# Refining a nanobody against a Mitsuokella STAS domain

The target was a STAS domain-containing protein from Mitsuokella.

Target sequence: MKYVFISDDTATVAVDGRYDLVRNVEVTKEIQDALGQGCRRIHIDLSKTTYIDSSVEWSWIRMYRRVGDTNFRLSGASGMVLDALRTAKFDKWIR

Starting nanobody, numbered sequentially along the chain: QVQLVESGGGLVQPGRSLRLSCAASGYIDGMDIMAWYRQAPGKQRELVASISGESTTSYADSVKGRFTISRDNGKNTVYLQMNSLKPEDTAVYYCNVVDTPYWGQGTQVTVSS

Folding the sequences together gives this model.
């Protein structure tokens, strides 16, 4: 896996730089694989991410619906990425 | 359940164009991401192009500038316009709703002089 790291039952996503549509398609595949291996939690680590697009936000909606709201979290967002999260009202998952 | 049917493949000379279609039956959310993949003999399936529900597009470097993905207004149909075809574009082309296990049987594209 290039973007997803498994520890315990958590799949942690880390994208360095642009988390754009092509990265999103790759990440979504790796998350599917991790959930198939028994992961029950998803953590999106945005500490090195400099850009997200709306396709990523849609995929995150599908992810949190799949694992449950309490099993999905975001961390590490800053700058324009944090601004985008607040605009989309995703800041409730920053924990 | 979603069924996907690809069409529009064929045998063409280098430099020519083809337009592939992917008709989806069943429910697809308007925000779902659609993608085209291809698989050449002896190679792994590779992502060619993708389109988001808001019509943002992305392309593999090998096809950028030559291929265009598009989505029909109000329809569950996705297209791949393939211009300036090269022998290395020879493959079976598949469409997929991203984040689902549903694939069509594919459509063969053969580019040969």
């Amino acid at each position: 896996m290039k973007y997803v790291f498994i520890s315990d039952d958590t799949a942690t996503v880390a994208v360095d730089g642009r988390y754009d549509l092509v990265r999103n398609v790759e990440v979504t595949k790796e998350i599917q694989d991790a959930l198939g291996q028994g992961c029950r939690r998803i953590h999106i680590d945005l500490s090195k991410t400099t850009y997200i697009d709306s396709s990523v936000e849609w995929s995150w909606i599908r992810m949190y619906r799949r694992v449950g709201d309490t099993n999905f979290r975001l961390s590490g967002a800053s700058g324009m990425v944090l601004d985008a999260l607040r605009t989309a009202k995703f800041d409730k998952w920053i924990r | 359940q979603v069924q996907l049917v690809e069409s529009g493949g064929g045998l063409v000379q280098p430099g020519r164009s083809l337009r592939l279609s992917c008709a989806a039956s069943g429910y697809i959310d308007g925000m779902d991401i659609m993608a085209w993949y291809r698989q050449a003999p002896g190679k792994q399936r590779e992502l060619v192009a993708s389109i988001s529900g808001e019509s943002t597009t992305s392309y593999a470097d090998s096809v950028k500038g030559r291929f265009t993905i598009s989505r029909d207004n109000g329809k569950n149909t996705v297209y791949l316009q393939m211009n300036s075809l090269k022998p290395e574009d020879t493959a079976v082309y598949y469409c997929n709703v991203v984040d689902t296990p549903y694939w069509g049987q594919g459509t063969q594209v053969t580019v040969s002089s």

All structures and outcomes here were computed rather than measured, with each effect judged by comparing predicted interfaces.

## Round 1: S58A

Ser58, in the binder's CDR2, rested against the target's Leu21 and Val22. With alanine there, the design was predicted to bind better and became the running best. Ala58 kept both contacts, and losing the hydroxyl probably suited these two nonpolar neighbours.

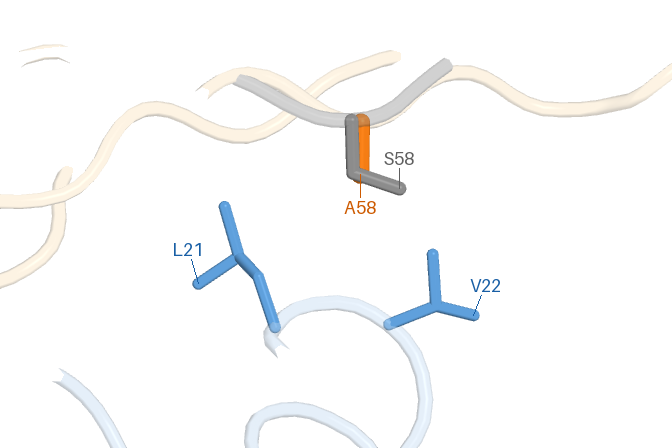
Close-up of S58A with target Leu21 and Val22, showing the old side chain in gray, the new one in orange and target residues in blue. Throughout, dashed lines are the polar contacts of just the one model drawn; the description keeps to bonds found in a majority of the models.

## Round 2: V98P

Val98, in CDR3, touched the target's Val25 and Thr28. Proline improved predicted binding and was carried forward. Pro98 touched only Val25, but binder Asn96 gained a hydrogen bond to target Lys29, and binder Trp103 packed against that same lysine. Proline restricts the backbone, so it may have helped by positioning the surrounding loop.

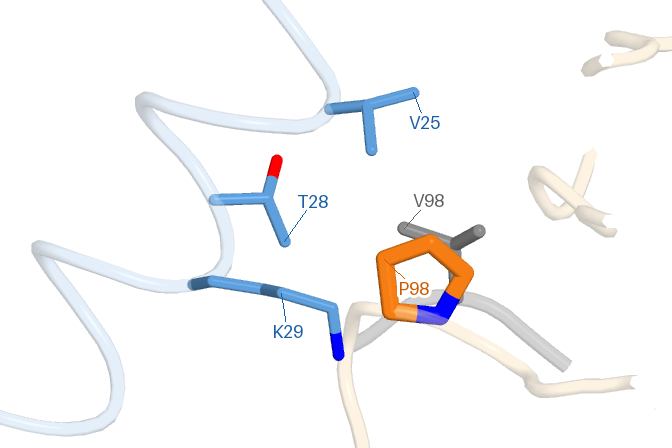
V98P with target Val25, Thr28 and Lys29.

## Round 3: S52D

Ser52, in CDR2, only grazed the target's Leu21 and Ser55. The aspartate variant scored far below the running best and was dropped. Asp52 lay against Ser55, and the backbone of binder Met31 gained a hydrogen bond to target Arg62. The likely cost was placing a charge, which prefers water, beside a leucine with no compensating partner.

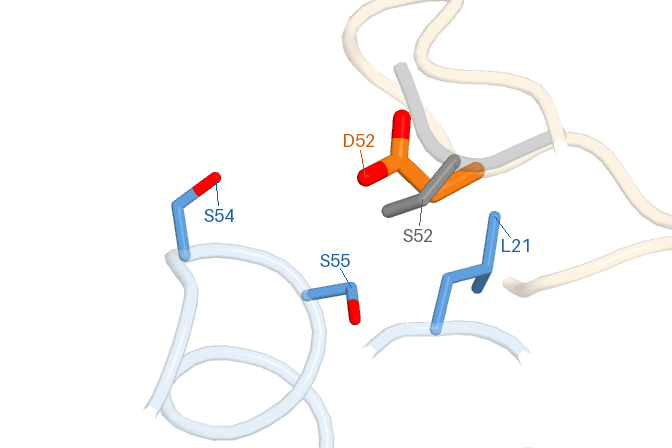
S52D with target Leu21, Ser54 and Ser55.

## Round 4: I33V, S50V and P98F

Ile33, in CDR1, contacted the target's Leu21 and Val25, while Ser50 in CDR2 touched Leu21 and Pro98 touched Val25. Together the replacements were predicted to diminish binding sharply, and none was kept. The variant had no reliable placement on the target, so the loss could not be traced to any one replacement.

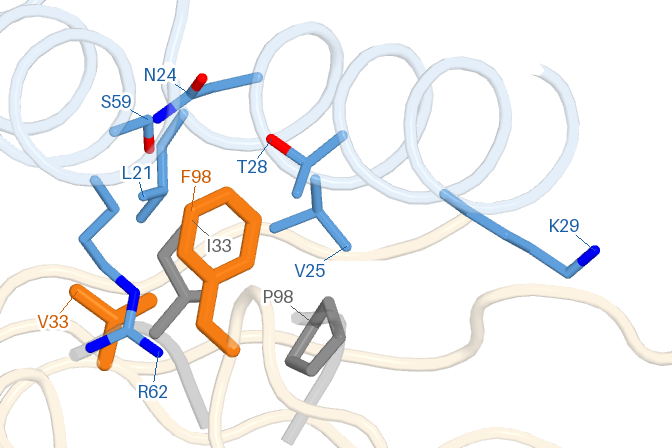
P98F and I33V with target residues including Leu21, Val25 and Thr28.

## Round 5: S52L, A58V and P98R

Binder Ser52 skimmed the target's Leu21 and Ser55, Ala58 sat against Leu21, and Pro98 met Val25. This combination was predicted to bind far worse, and the running best stood. No dependable complex emerged. Arginine beside nonpolar Val25 was a plausible suspect, but this round could not separate it from the two enlarged CDR2 side chains.

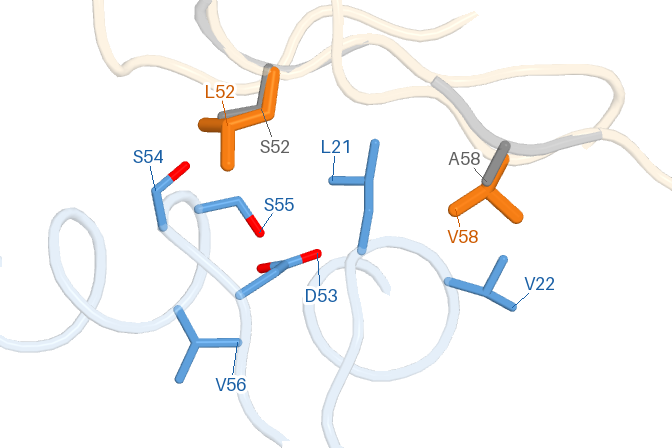
A58V and S52L laid onto the earlier design's pose, with target residues including Leu21, Val22 and Ser55.

## Round 6: I33L

Binder Ile33 lay against the target's Leu21 and Val25. Leucine left predicted binding essentially unchanged and was not adopted. Leu33 kept Val25 and traded Leu21 for Asn24, while the backbone of binder Met31 gained a hydrogen bond to target Arg62. The two isomers apparently filled this space about equally well.

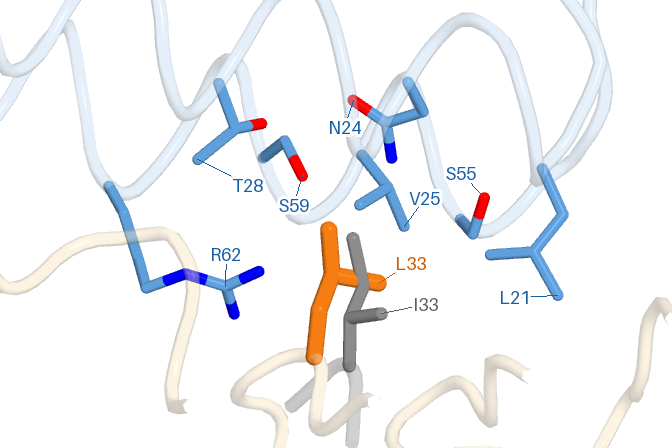
I33L with target residues including Leu21, Asn24 and Val25.

## Round 7: S52F

Binder Ser52 still made only glancing contact with the target's Leu21 and Ser55. With phenylalanine, the modelled interface improved, giving a new running best. Phe52 packed against Leu21, Ser54, Ser55 and Trp58 of the target, suggesting that a large, uncharged ring filled space that serine had left open.

Nearby contacts shifted too. Binder Asp29 took over the salt bridge to target Arg62 from Asp32, which replaced Met31 against target Trp58. Binder Trp103 lost its contact with target Lys29.

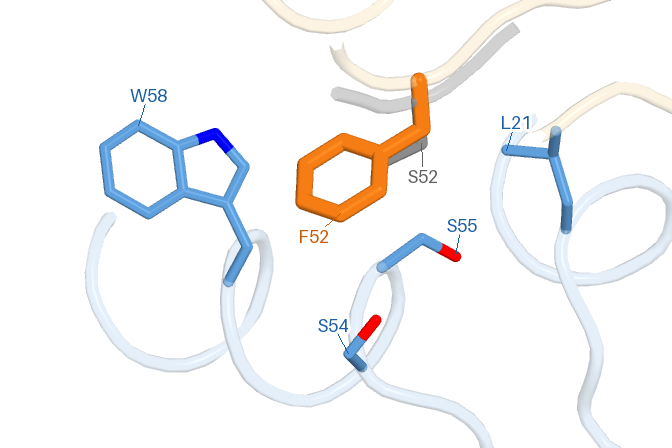
S52F with target Leu21, Ser54, Ser55 and Trp58.

## Round 8: E54D

Glu54, in CDR2, had no consistent target contact in the running best. Shortening it to aspartate greatly reduced predicted binding, so glutamate stayed. The variant could not be placed with confidence, and the contacts did not explain why. Even a conservative replacement of a seemingly idle residue could be costly.

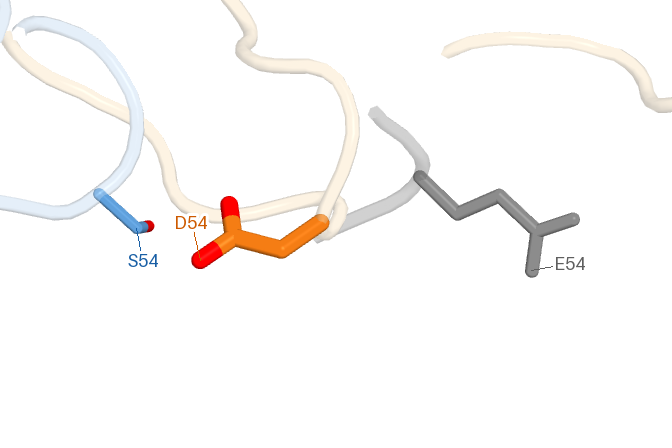
E54D laid onto the earlier design's pose, with target Ser54.

## Round 9: P98R

Binder Pro98 now rested on the target's Val25 and Thr28. Arginine, tried alone this time, scored far below the running best and was discarded. No trustworthy binding geometry resulted. A long, positive side chain probably fitted poorly near the target's own Lys29 and Arg62, and proline's backbone restraint was also gone. This replacement alone might have accounted for round 5.

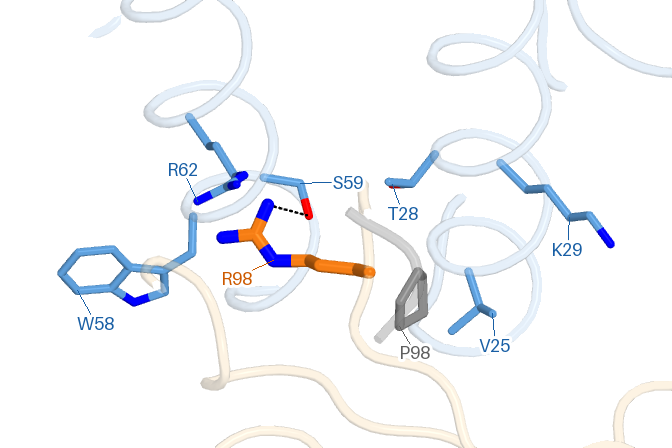
P98R with target residues including Val25, Thr28, Lys29 and Arg62.

## Round 10: T56Y, T57K and T100P

Thr56 and Thr57, in CDR2, each brushed the target's Leu21, while the backbone of Thr100, in CDR3, hydrogen-bonded to target Lys29. The three replacements were predicted to boost binding, and all entered the running best.

Tyr56 packed against target Leu21 and Asp53 and hydrogen-bonded to the aspartate. Lys57 stayed marginal, and Pro100 lightly touched target Arg62 and Arg66. In the binder's framework, Tyr37 gained contact with target Val25, and Leu47 with Val22 and Glu26. Meanwhile Ala58 lost Val22, Pro98 lost Val25, and Asn96 lost its bond to Lys29. Tyrosine's ring and hydroxyl looked well matched to a partly nonpolar, partly acidic site, but its contribution was not isolated.

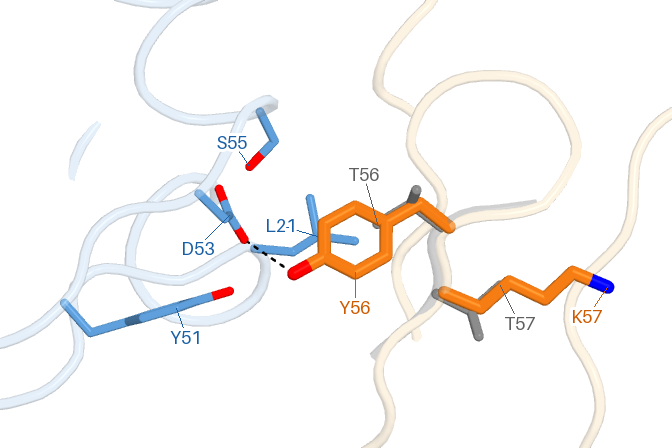
T56Y and T57K with target Leu21, Tyr51, Asp53 and Ser55.

## Round 11: F52R

Binder Phe52 nestled among the target's Leu21, Ser54, Ser55 and Trp58. With arginine, the modelled interface deteriorated severely, and phenylalanine was retained. The variant's position on the target was uncertain. Both a negative and a positive residue had now fared badly here, suggesting that the site favored nonpolar bulk over charge.

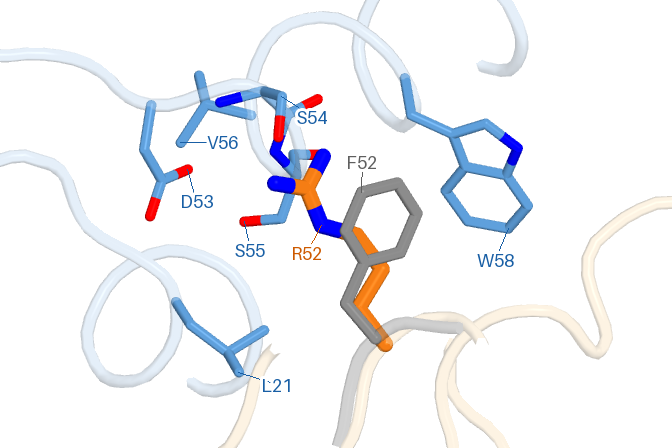
F52R laid onto the earlier design's pose, with target residues including Leu21, Ser54, Ser55 and Trp58.

## Round 12: D32I, F52G and D99G

Asp32, in CDR1, touched target Trp58, and Phe52 filled the site between that tryptophan and Leu21. Asp99, in CDR3, formed salt bridges with target Arg62 and Arg66, plus a backbone hydrogen bond to Arg62. Predicted binding was greatly reduced, and the running best was kept. No credible pose was found. Losing both the ring and the salt bridges was a likely cause, though the individual costs remained unknown.

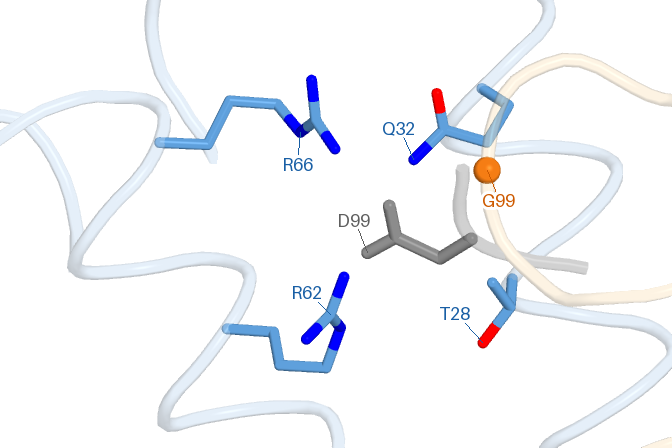
D99G laid onto the earlier design's pose, with target Thr28, Gln32, Arg62 and Arg66.

## Round 13: I33Q, Y56W and K57V

Binder Ile33 contacted the target's Leu21 and Trp58, Tyr56 lay against Leu21 and bonded to Asp53, and Lys57 grazed Leu21. The variant was predicted to bind much worse and was set aside. It could not be docked convincingly. Glutamine brought polarity to a nonpolar contact and tryptophan lacked tyrosine's hydroxyl, so either might have contributed, as might the valine.

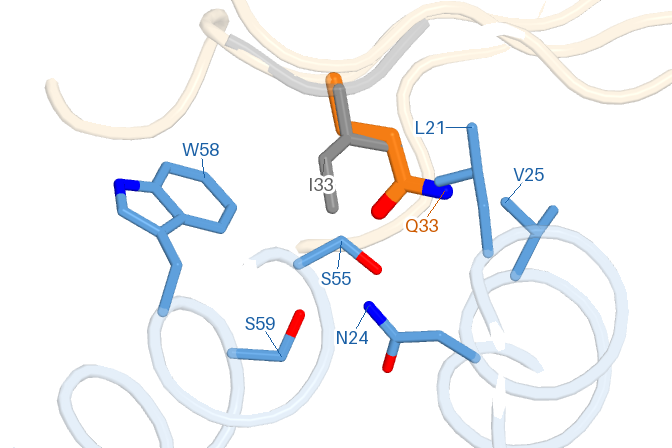
I33Q laid onto the earlier design's pose, with target residues including Leu21, Val25 and Trp58.

## Round 14: G30L, S50N and Y56N

Gly30, in CDR1, lightly touched the target's Trp58 and Arg62. Binder Ser50 and Tyr56 both met Leu21, and the tyrosine also bonded to Asp53. This set scored far below the running best, which remained in place. The predicted arrangement was again unreliable. Asparagines may have covered Leu21 poorly, or replacing glycine may have strained CDR1.

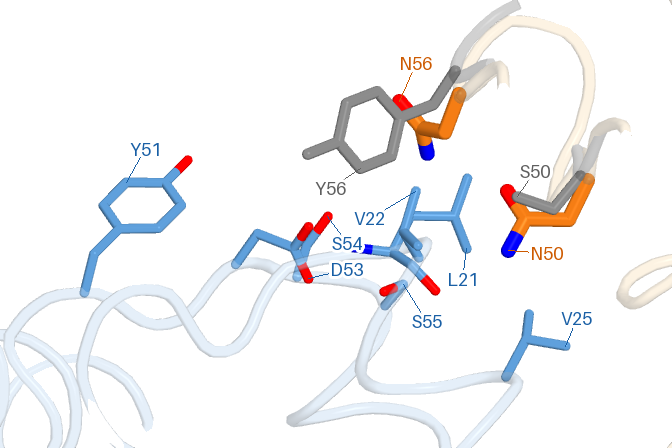
Y56N and S50N laid onto the earlier design's pose, with target residues including Leu21, Val22 and Asp53.

## Round 15: K57Q

Binder Lys57 made only slight contact with target Leu21. Predicted binding was about the same with glutamine, so lysine stayed. Gln57 was just as peripheral, suggesting that the positive charge here mattered little.

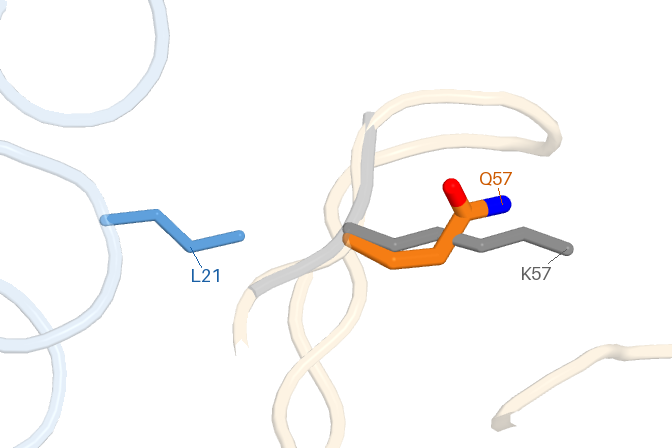
K57Q with target Leu21.

## Round 16: I33L, K57Y and A58G

Binder Ile33 touched the target's Leu21 and Trp58, Lys57 skimmed Leu21, and Ala58 rested against it. With all three replacements, the design was predicted to bind better and became the running best.

Leu33 packed against target Val25 and Trp58, Tyr57 remained marginal, and Gly58 only brushed Leu21 and Val22. These contacts did not clearly explain the gain. I33L had been neutral alone, but in an earlier design, so no single replacement could be credited or ruled out.

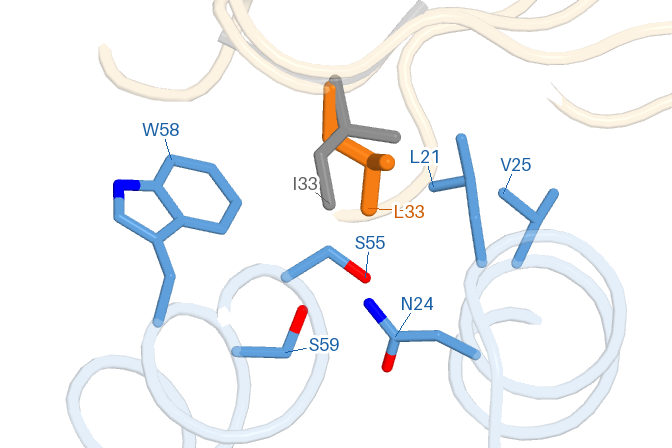
I33L with target residues including Leu21, Val25 and Trp58.

## The final design and what the target favors

The round 16 design was the best overall, with a confidently modelled interface, and was predicted to bind far better than the start. It carried I33L, S52F, T56Y, T57Y, S58G, V98P and T100P.

Final sequence: QVQLVESGGGLVQPGRSLRLSCAASGYIDGMDLMAWYRQAPGKQRELVASIFGESYYGYADSVKGRFTISRDNGKNTVYLQMNSLKPEDTAVYYCNVPDPPYWGQGTQVTVSS

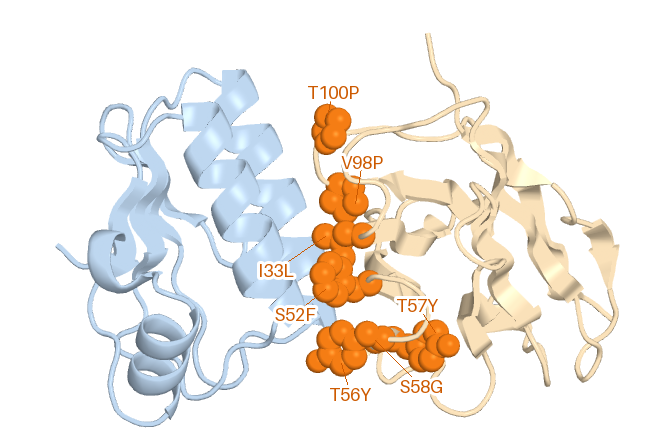
The whole final complex, with the target in pale blue, the binder in pale orange and side chains that differ from the start as orange spheres.

The predictions favored covering the target's nonpolar helical surface at Leu21, Val22, Val25 and Trp58. The clearest evidence was for phenylalanine at binder position 52, reaching both Leu21 and Trp58. Leucine or isoleucine suited position 33, and framework Tyr37 and Leu47 extended the cover around Val25. Small residues served at binder positions 50 and 58, while position 57 tolerated varied side chains.

Around that surface, the favored designs paired binder Tyr56 with target Asp53, binder Asp29 with target Arg62, and binder Asp99 with target Gln32, Arg62 and Arg66. These pairings were not tested singly. Binder Asp32 lay against target Trp58, and Trp103 against target Lys29. Proline was preferred at position 98, beside target Thr28, plausibly for shaping CDR3.

The predictions argued against a charge at binder position 52, arginine at 98, and shortening Glu54 to aspartate. More tentatively, since the evidence came from combined replacements, they discouraged removing Asp99 or Tyr56, or putting a polar residue at position 33.